Biochemist: The target is a STAS domain-containing protein from Dactylosporangium, possibly just one domain of it: MGSDLTADREVTRGGPGPVRVTVRLRGLVDLGTQPILERALDEALAVRDVGEIEVDLSGLTLLDSTGIATILHAYRRGATRHIRVRAHGSTGMVHRVLDITGVLAVLTAED

The starting binder is a nanobody: QVQLQESGGGLVQPGGSLRLSCIASGRTDSFFSIGWFRQVPGKERTFVSGILVGGSFEYYVNSVKGRFTISRDRAKNTVYLQMNSLKPEDTAVYYCAALEHVPFQMYWGQGTQVTVSS

Here is the predicted structure of the unmutated complex.
């Protein structure tokens, strides 16, 4: 069961803002690892009273189109429930792909 | 060699509609994404809308959601941008862009002018 992707969840409660879930990704997202990402985002969206989900991309070395679509899917699902889904920390090729496709602008937008 | 050719720009009154087309030719089966950017003179080119080819997901900048619809005809290698409820602030040169991931290569069309003015 060794995996080229790990996803760690941190739930922040008790602050002045909404419940925030941080999903930290390490490794690579491709067709083979996409189910791990999808499950992590589904679990984040299922956290009781969640209002914000932050996807930390700083540990990723690869994010392909299936991974980007998976994150955008979570973004749309969150929006219908007033849960803000954003991403940050992309570097290298992951950042370039997100930037040049316009996806970075969507996932980093402020209200 | 990949080439992108836009059409459909023009002059339209506020509240009007236009449909932009972007025809891709050459080797197009490896595109990661295809989409639209726009540029107002003196400003940087900004993202408008895109389609992730692998996942078939459409996405939009907030200022155009609900007014613009991007779509793709795979058989014709054509991407469309239906622009409804146009506003003066939508006035710009619109560029089609495609990203090929391997090799990492961005392709741009020549641009088509959209002018929204009474």

Where does it sit?

Structural biologist: On a mostly helical surface, spanning target residues Ser65 to Arg76 and Met93 to Val106. Numbering is sequential along each chain, with no antibody scheme. All structures and outcomes here are computed, not measured, and each design is compared with the baseline, the best one so far.

Biochemist: What does Phe104Tyr do in CDR3?

Structural biologist: The predicted effect is neutral, so the baseline stays. Phenylalanine touches the target's Met93, Arg96, Val97 and Ile100. Tyrosine keeps only Met93 and Val97, and its hydroxyl finds no partner.

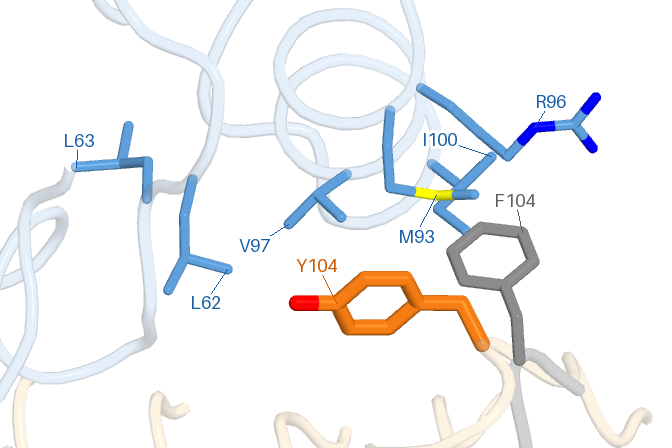
Phe104Tyr near target Met93, Arg96, Val97 and Ile100, with the old side chain gray, the new one orange and target residues blue. These views use one predicted model apiece and draw its polar contacts as dashes; the description keeps to bonds found in a majority of the models.

Biochemist: And Leu99Val, in the same loop?

Structural biologist: It is a better predicted binder and becomes the baseline. Leucine touches target Ile100, while valine also reaches Thr101, although the binder's Ser33 and Tyr59 stop packing against that threonine. The shorter, branched side chain may fit more snugly.

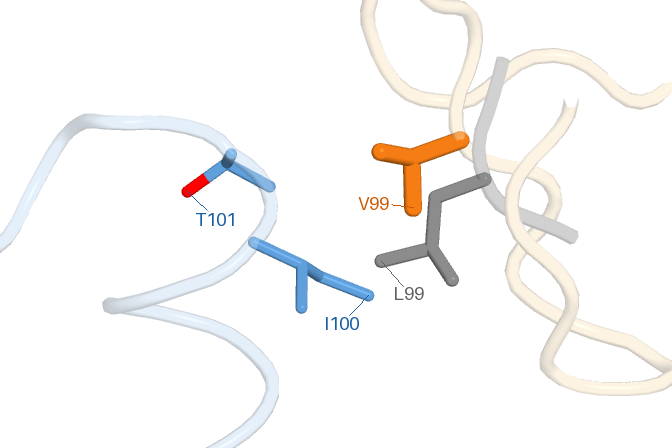
Leu99Val with target Ile100 and Thr101.

Biochemist: What about Tyr59Glu in CDR2?

Structural biologist: It is far inferior by the score and is dropped. Tyrosine lies against the target's Leu72, Val103 and Val106 and hydrogen-bonds to the Thr101 backbone. With glutamate the model cannot place the binder reliably, so the new contacts are unknown. A charge probably suits this hydrophobic patch poorly.

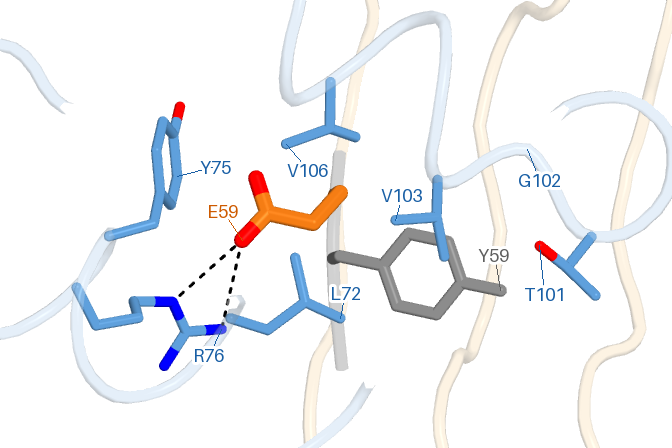
Tyr59Glu with target Leu72, Thr101, Val103 and Val106.

Biochemist: How does Ser33Tyr fare in CDR1?

Structural biologist: It is expected to hurt, so serine stays. Serine only grazes target Thr101. Tyrosine makes fuller contact, but the binder's Val99 loses its own contact there, which suggests crowding.

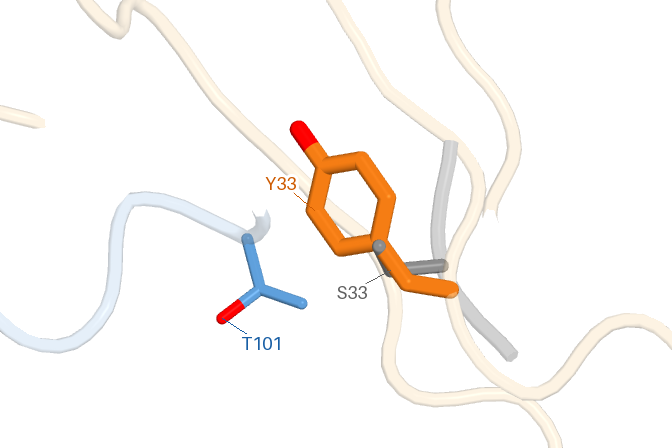
Ser33Tyr beside target Thr101.

Biochemist: And Gly55His in CDR2?

Structural biologist: That is predicted to stabilize the complex greatly, and it is carried forward. Glycine has no consistent contact. Histidine rests against the target's Ser65, Thr66 and Ala69 and hydrogen-bonds to the side chain and backbone of Ser65. A polar ring seems well matched to these small residues. Elsewhere, binder Ser33 regains target Thr101, and binder Phe104 forms a backbone hydrogen bond to target Arg96.

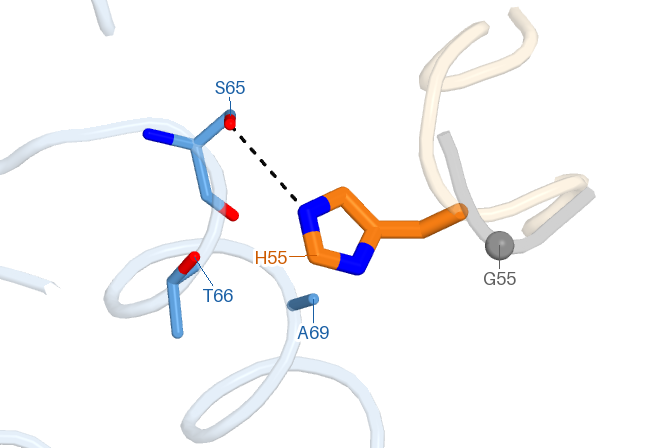
Gly55His with target Ser65, Thr66 and Ala69.

Biochemist: What happens with Leu52Val, nearby?

Structural biologist: It is a poorer predicted binder, so leucine stays. Leucine covers the target's Ile68 and Ala69, whereas valine touches Ser65 instead, and the binder's His55 loses its hydrogen bonds to that serine. Valine seems too short for the hydrophobic spot.

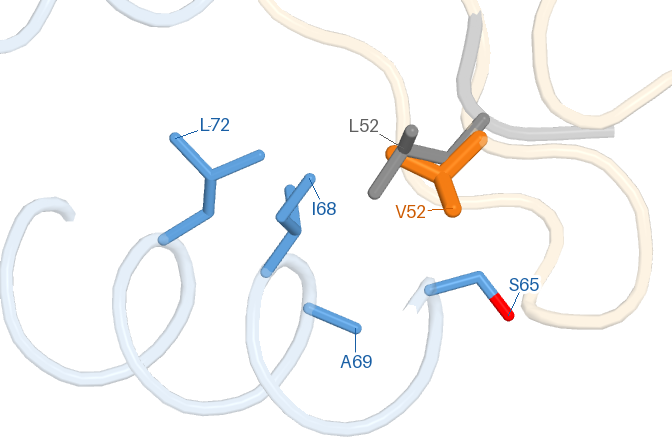
Leu52Val with target Ser65, Ile68 and Ala69.

Biochemist: And Tyr59Val?

Structural biologist: The predicted effect is strongly negative, and the baseline stands. Valine touches only target Val106, giving up Leu72, Val103 and the hydrogen bond to the Thr101 backbone. The binder's Ser33, Phe47 and His55 also lose contacts. Hydrophobicity without reach is apparently insufficient.

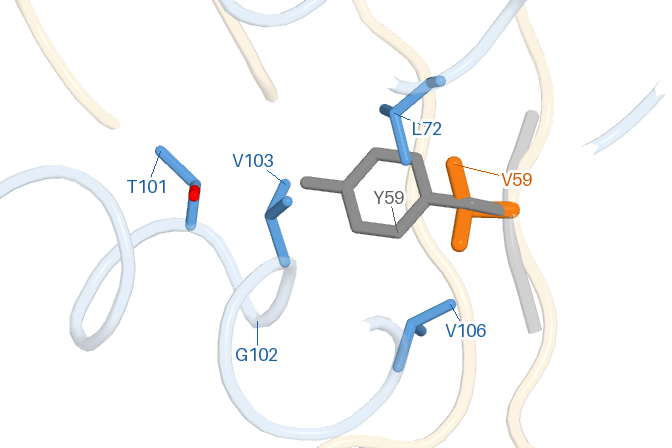
Tyr59Val with target Leu72, Thr101, Val103 and Val106.

Biochemist: Does Phe57Leu in CDR2 make a difference?

Structural biologist: It is level by the score, so phenylalanine stays. Leucine keeps the ring's contacts with target Leu72, His73 and Arg76 and adds Ala69, while binder Glu58 loses its backbone hydrogen bond to Arg76. Aromaticity seems optional here.

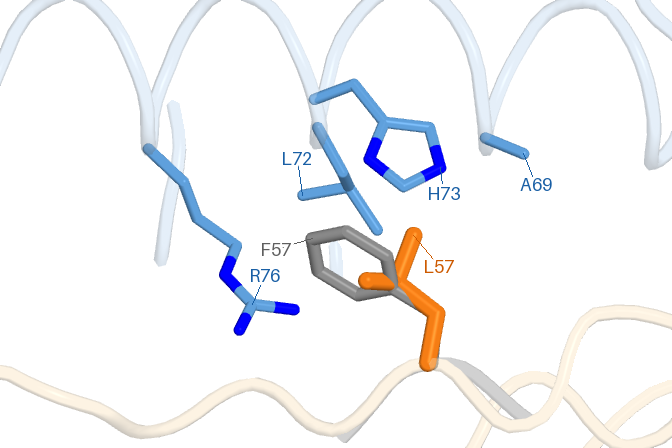
Phe57Leu with target Ala69, Leu72, His73 and Arg76.

Biochemist: What about Phe32Leu + Met106Gln, in CDR1 and CDR3?

Structural biologist: Together they are expected to help, and both enter the baseline. Leu32 keeps the target's Ser65 and Thr101 but gives up Ile68 and Val97. Gln106 touches target Ile100, as methionine does, and its amide adds a hydrogen bond to that residue's backbone. The bond could contribute, but neither replacement appears alone, so the credit cannot be assigned.

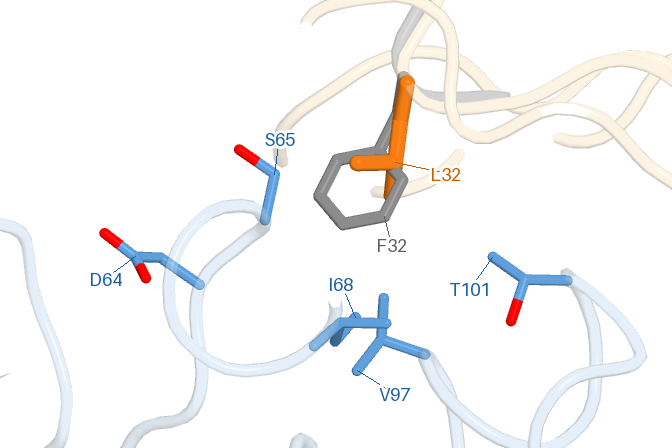
Phe32Leu with target Ser65, Ile68, Val97 and Thr101.

Biochemist: And Phe104Leu?

Structural biologist: The predicted effect is negligible, and it is not kept. Leucine retains target Met93 and Val97 and packs against Arg96 and Ile100, but the backbone hydrogen bond to Arg96 goes. Given the tyrosine result, this largely nonpolar patch seems to accept various bulky side chains.

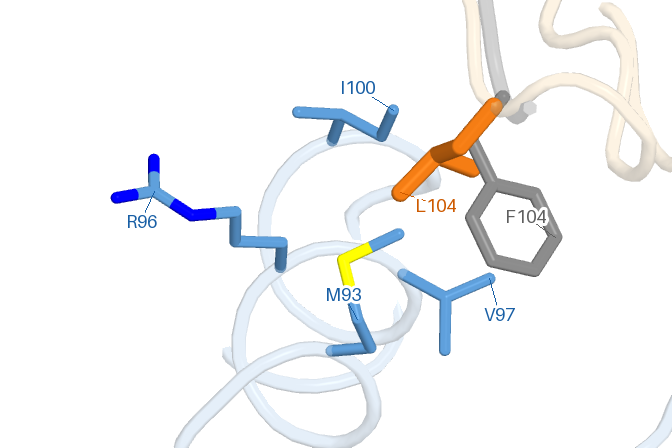
Phe104Leu with target Met93, Arg96, Val97 and Ile100.

Biochemist: How does Tyr59Leu come out?

Structural biologist: It is predicted to destabilize the complex, so tyrosine remains. Leucine keeps target Leu72 and Val103 and adds Val106, but has no hydroxyl for the Thr101 backbone. The binder's His55 and Gln106 also lose hydrogen bonding. Leucine's reach may explain why it costs less than valine, though the baselines differ.

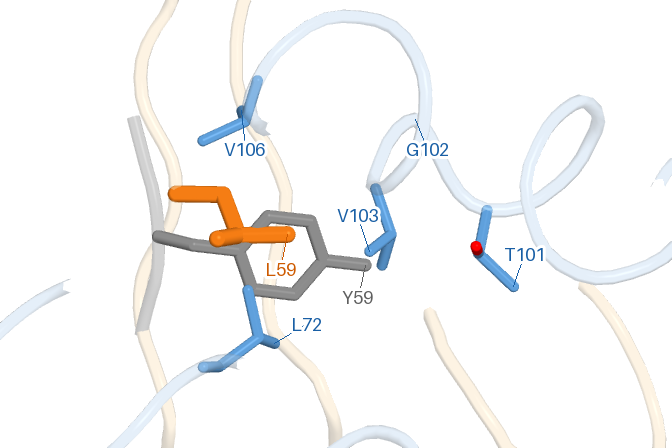
Tyr59Leu with target Leu72, Thr101, Val103 and Val106.

Biochemist: And His55Tyr?

Structural biologist: It is an equally good predicted binder, and histidine stays. Tyrosine covers the same target residues, Ser65, Thr66 and Ala69, and hydrogen-bonds to the Thr66 backbone instead of Ser65. Either polar ring appears to serve.

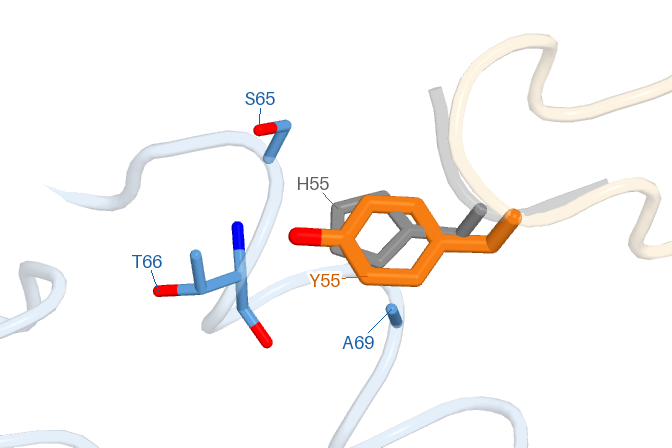
His55Tyr with target Ser65, Thr66 and Ala69.

Biochemist: What does Leu52Thr + Tyr59Leu give?

Structural biologist: A much poorer predicted binder, which is set aside. Thr52 leaves the target's Ile68 and Ala69 and only brushes Leu72, while Leu59 again lacks the bond to target Thr101. Binder His55 loses its hydrogen bonds to target Ser65. Tyr59Leu alone costs less against this same baseline, so threonine probably adds harm, being short like valine.

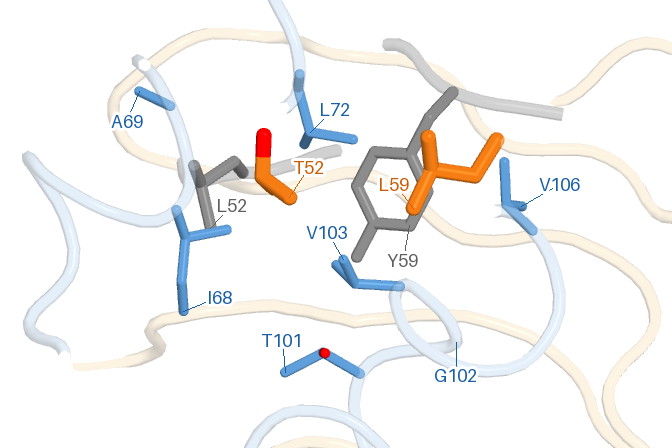
Leu52Thr + Tyr59Leu with target Ile68, Ala69, Leu72, Thr101 and Val103.

Biochemist: And Ser33Arg?

Structural biologist: It is inferior by the score, so the baseline holds. Arginine keeps serine's contact with target Thr101 and adds a hydrogen bond to the Ile100 backbone. But binder Val99 loses Thr101, just as with tyrosine at 33, and the binder's Leu32 and Lys65 lose contacts too. Bulk here seems to displace neighbors.

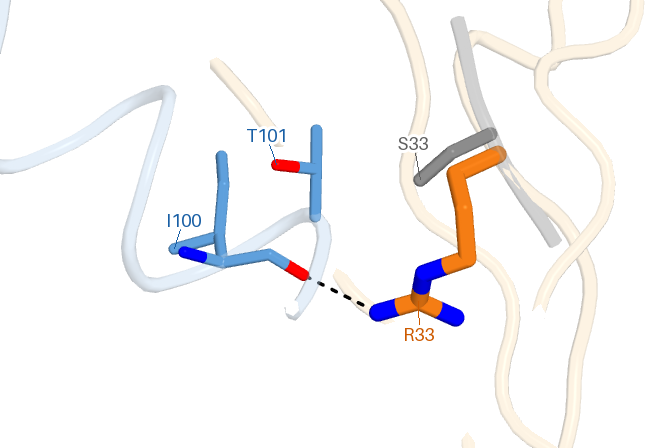
Ser33Arg with target Ile100 and Thr101.

Biochemist: What about Glu58Leu in CDR2?

Structural biologist: It is expected neither to help nor to hurt, and glutamate stays. Both residues hydrogen-bond to target Arg76 through their own backbone, which probably explains why the side chain matters little.

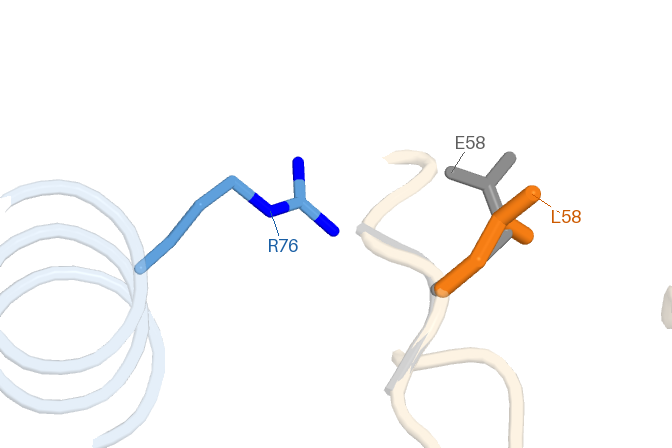
Glu58Leu beside target Arg76.

Biochemist: And Phe57Ala + Val99Pro?

Structural biologist: The predicted effect is negative, so neither is kept. Ala57 scarcely reaches the target's Leu72, His73 and Arg76, which phenylalanine covers. Pro99 keeps valine's contacts with target Ile100 and Thr101, while the binder's His55 and Phe104 lose hydrogen bonding. Lost bulk at 57 or proline's backbone constraint could be responsible; this design cannot separate them.

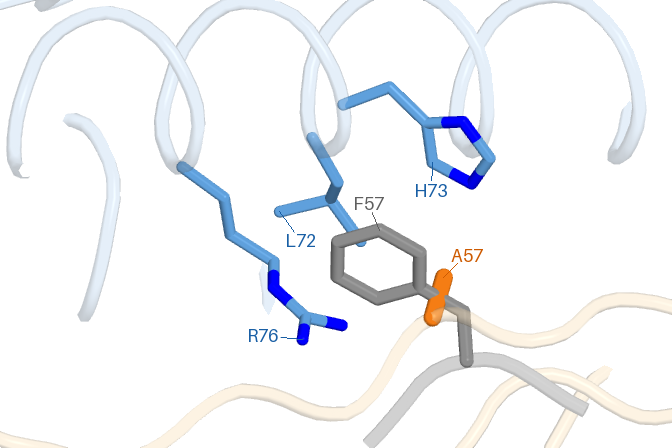
Phe57Ala with target Leu72, His73 and Arg76.

Biochemist: Which design is best overall?

Structural biologist: The one carrying Phe32Leu + Gly55His + Leu99Val + Met106Gln, a far better predicted binder than the start, with a confidently modelled interface: QVQLQESGGGLVQPGGSLRLSCIASGRTDSFLSIGWFRQVPGKERTFVSGILVGHSFEYYVNSVKGRFTISRDRAKNTVYLQMNSLKPEDTAVYYCAAVEHVPFQQYWGQGTQVTVSS

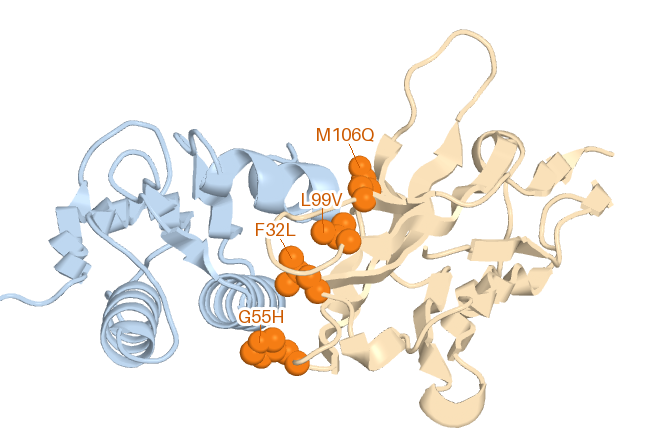
The final complex, with the target pale blue, the binder pale orange and the side chains that differ from the start as orange spheres.

Biochemist: So what does this target want from a binder?

Structural biologist: The predictions favor an interface built around CDR2. They prefer tyrosine at binder position 59, covering target Leu72 and Val103 while bonding to the Thr101 backbone, and leucine at 52 against target Ile68 and Ala69. Position 55 does well with a hydrogen-bonding ring, histidine or tyrosine, beside target Ser65 and Thr66.

Around the target's Ile100 and Thr101, they favor a small serine at binder position 33, valine over leucine at 99, and Leu32 with Gln106 as a pair. Binder positions 57 and 104 accept phenylalanine or leucine, and 58 appears to work through its backbone.

They argue against a shorter or charged residue at 59, shortening 52, enlarging 33, leaving 55 as glycine, and combining alanine at 57 with proline at 99.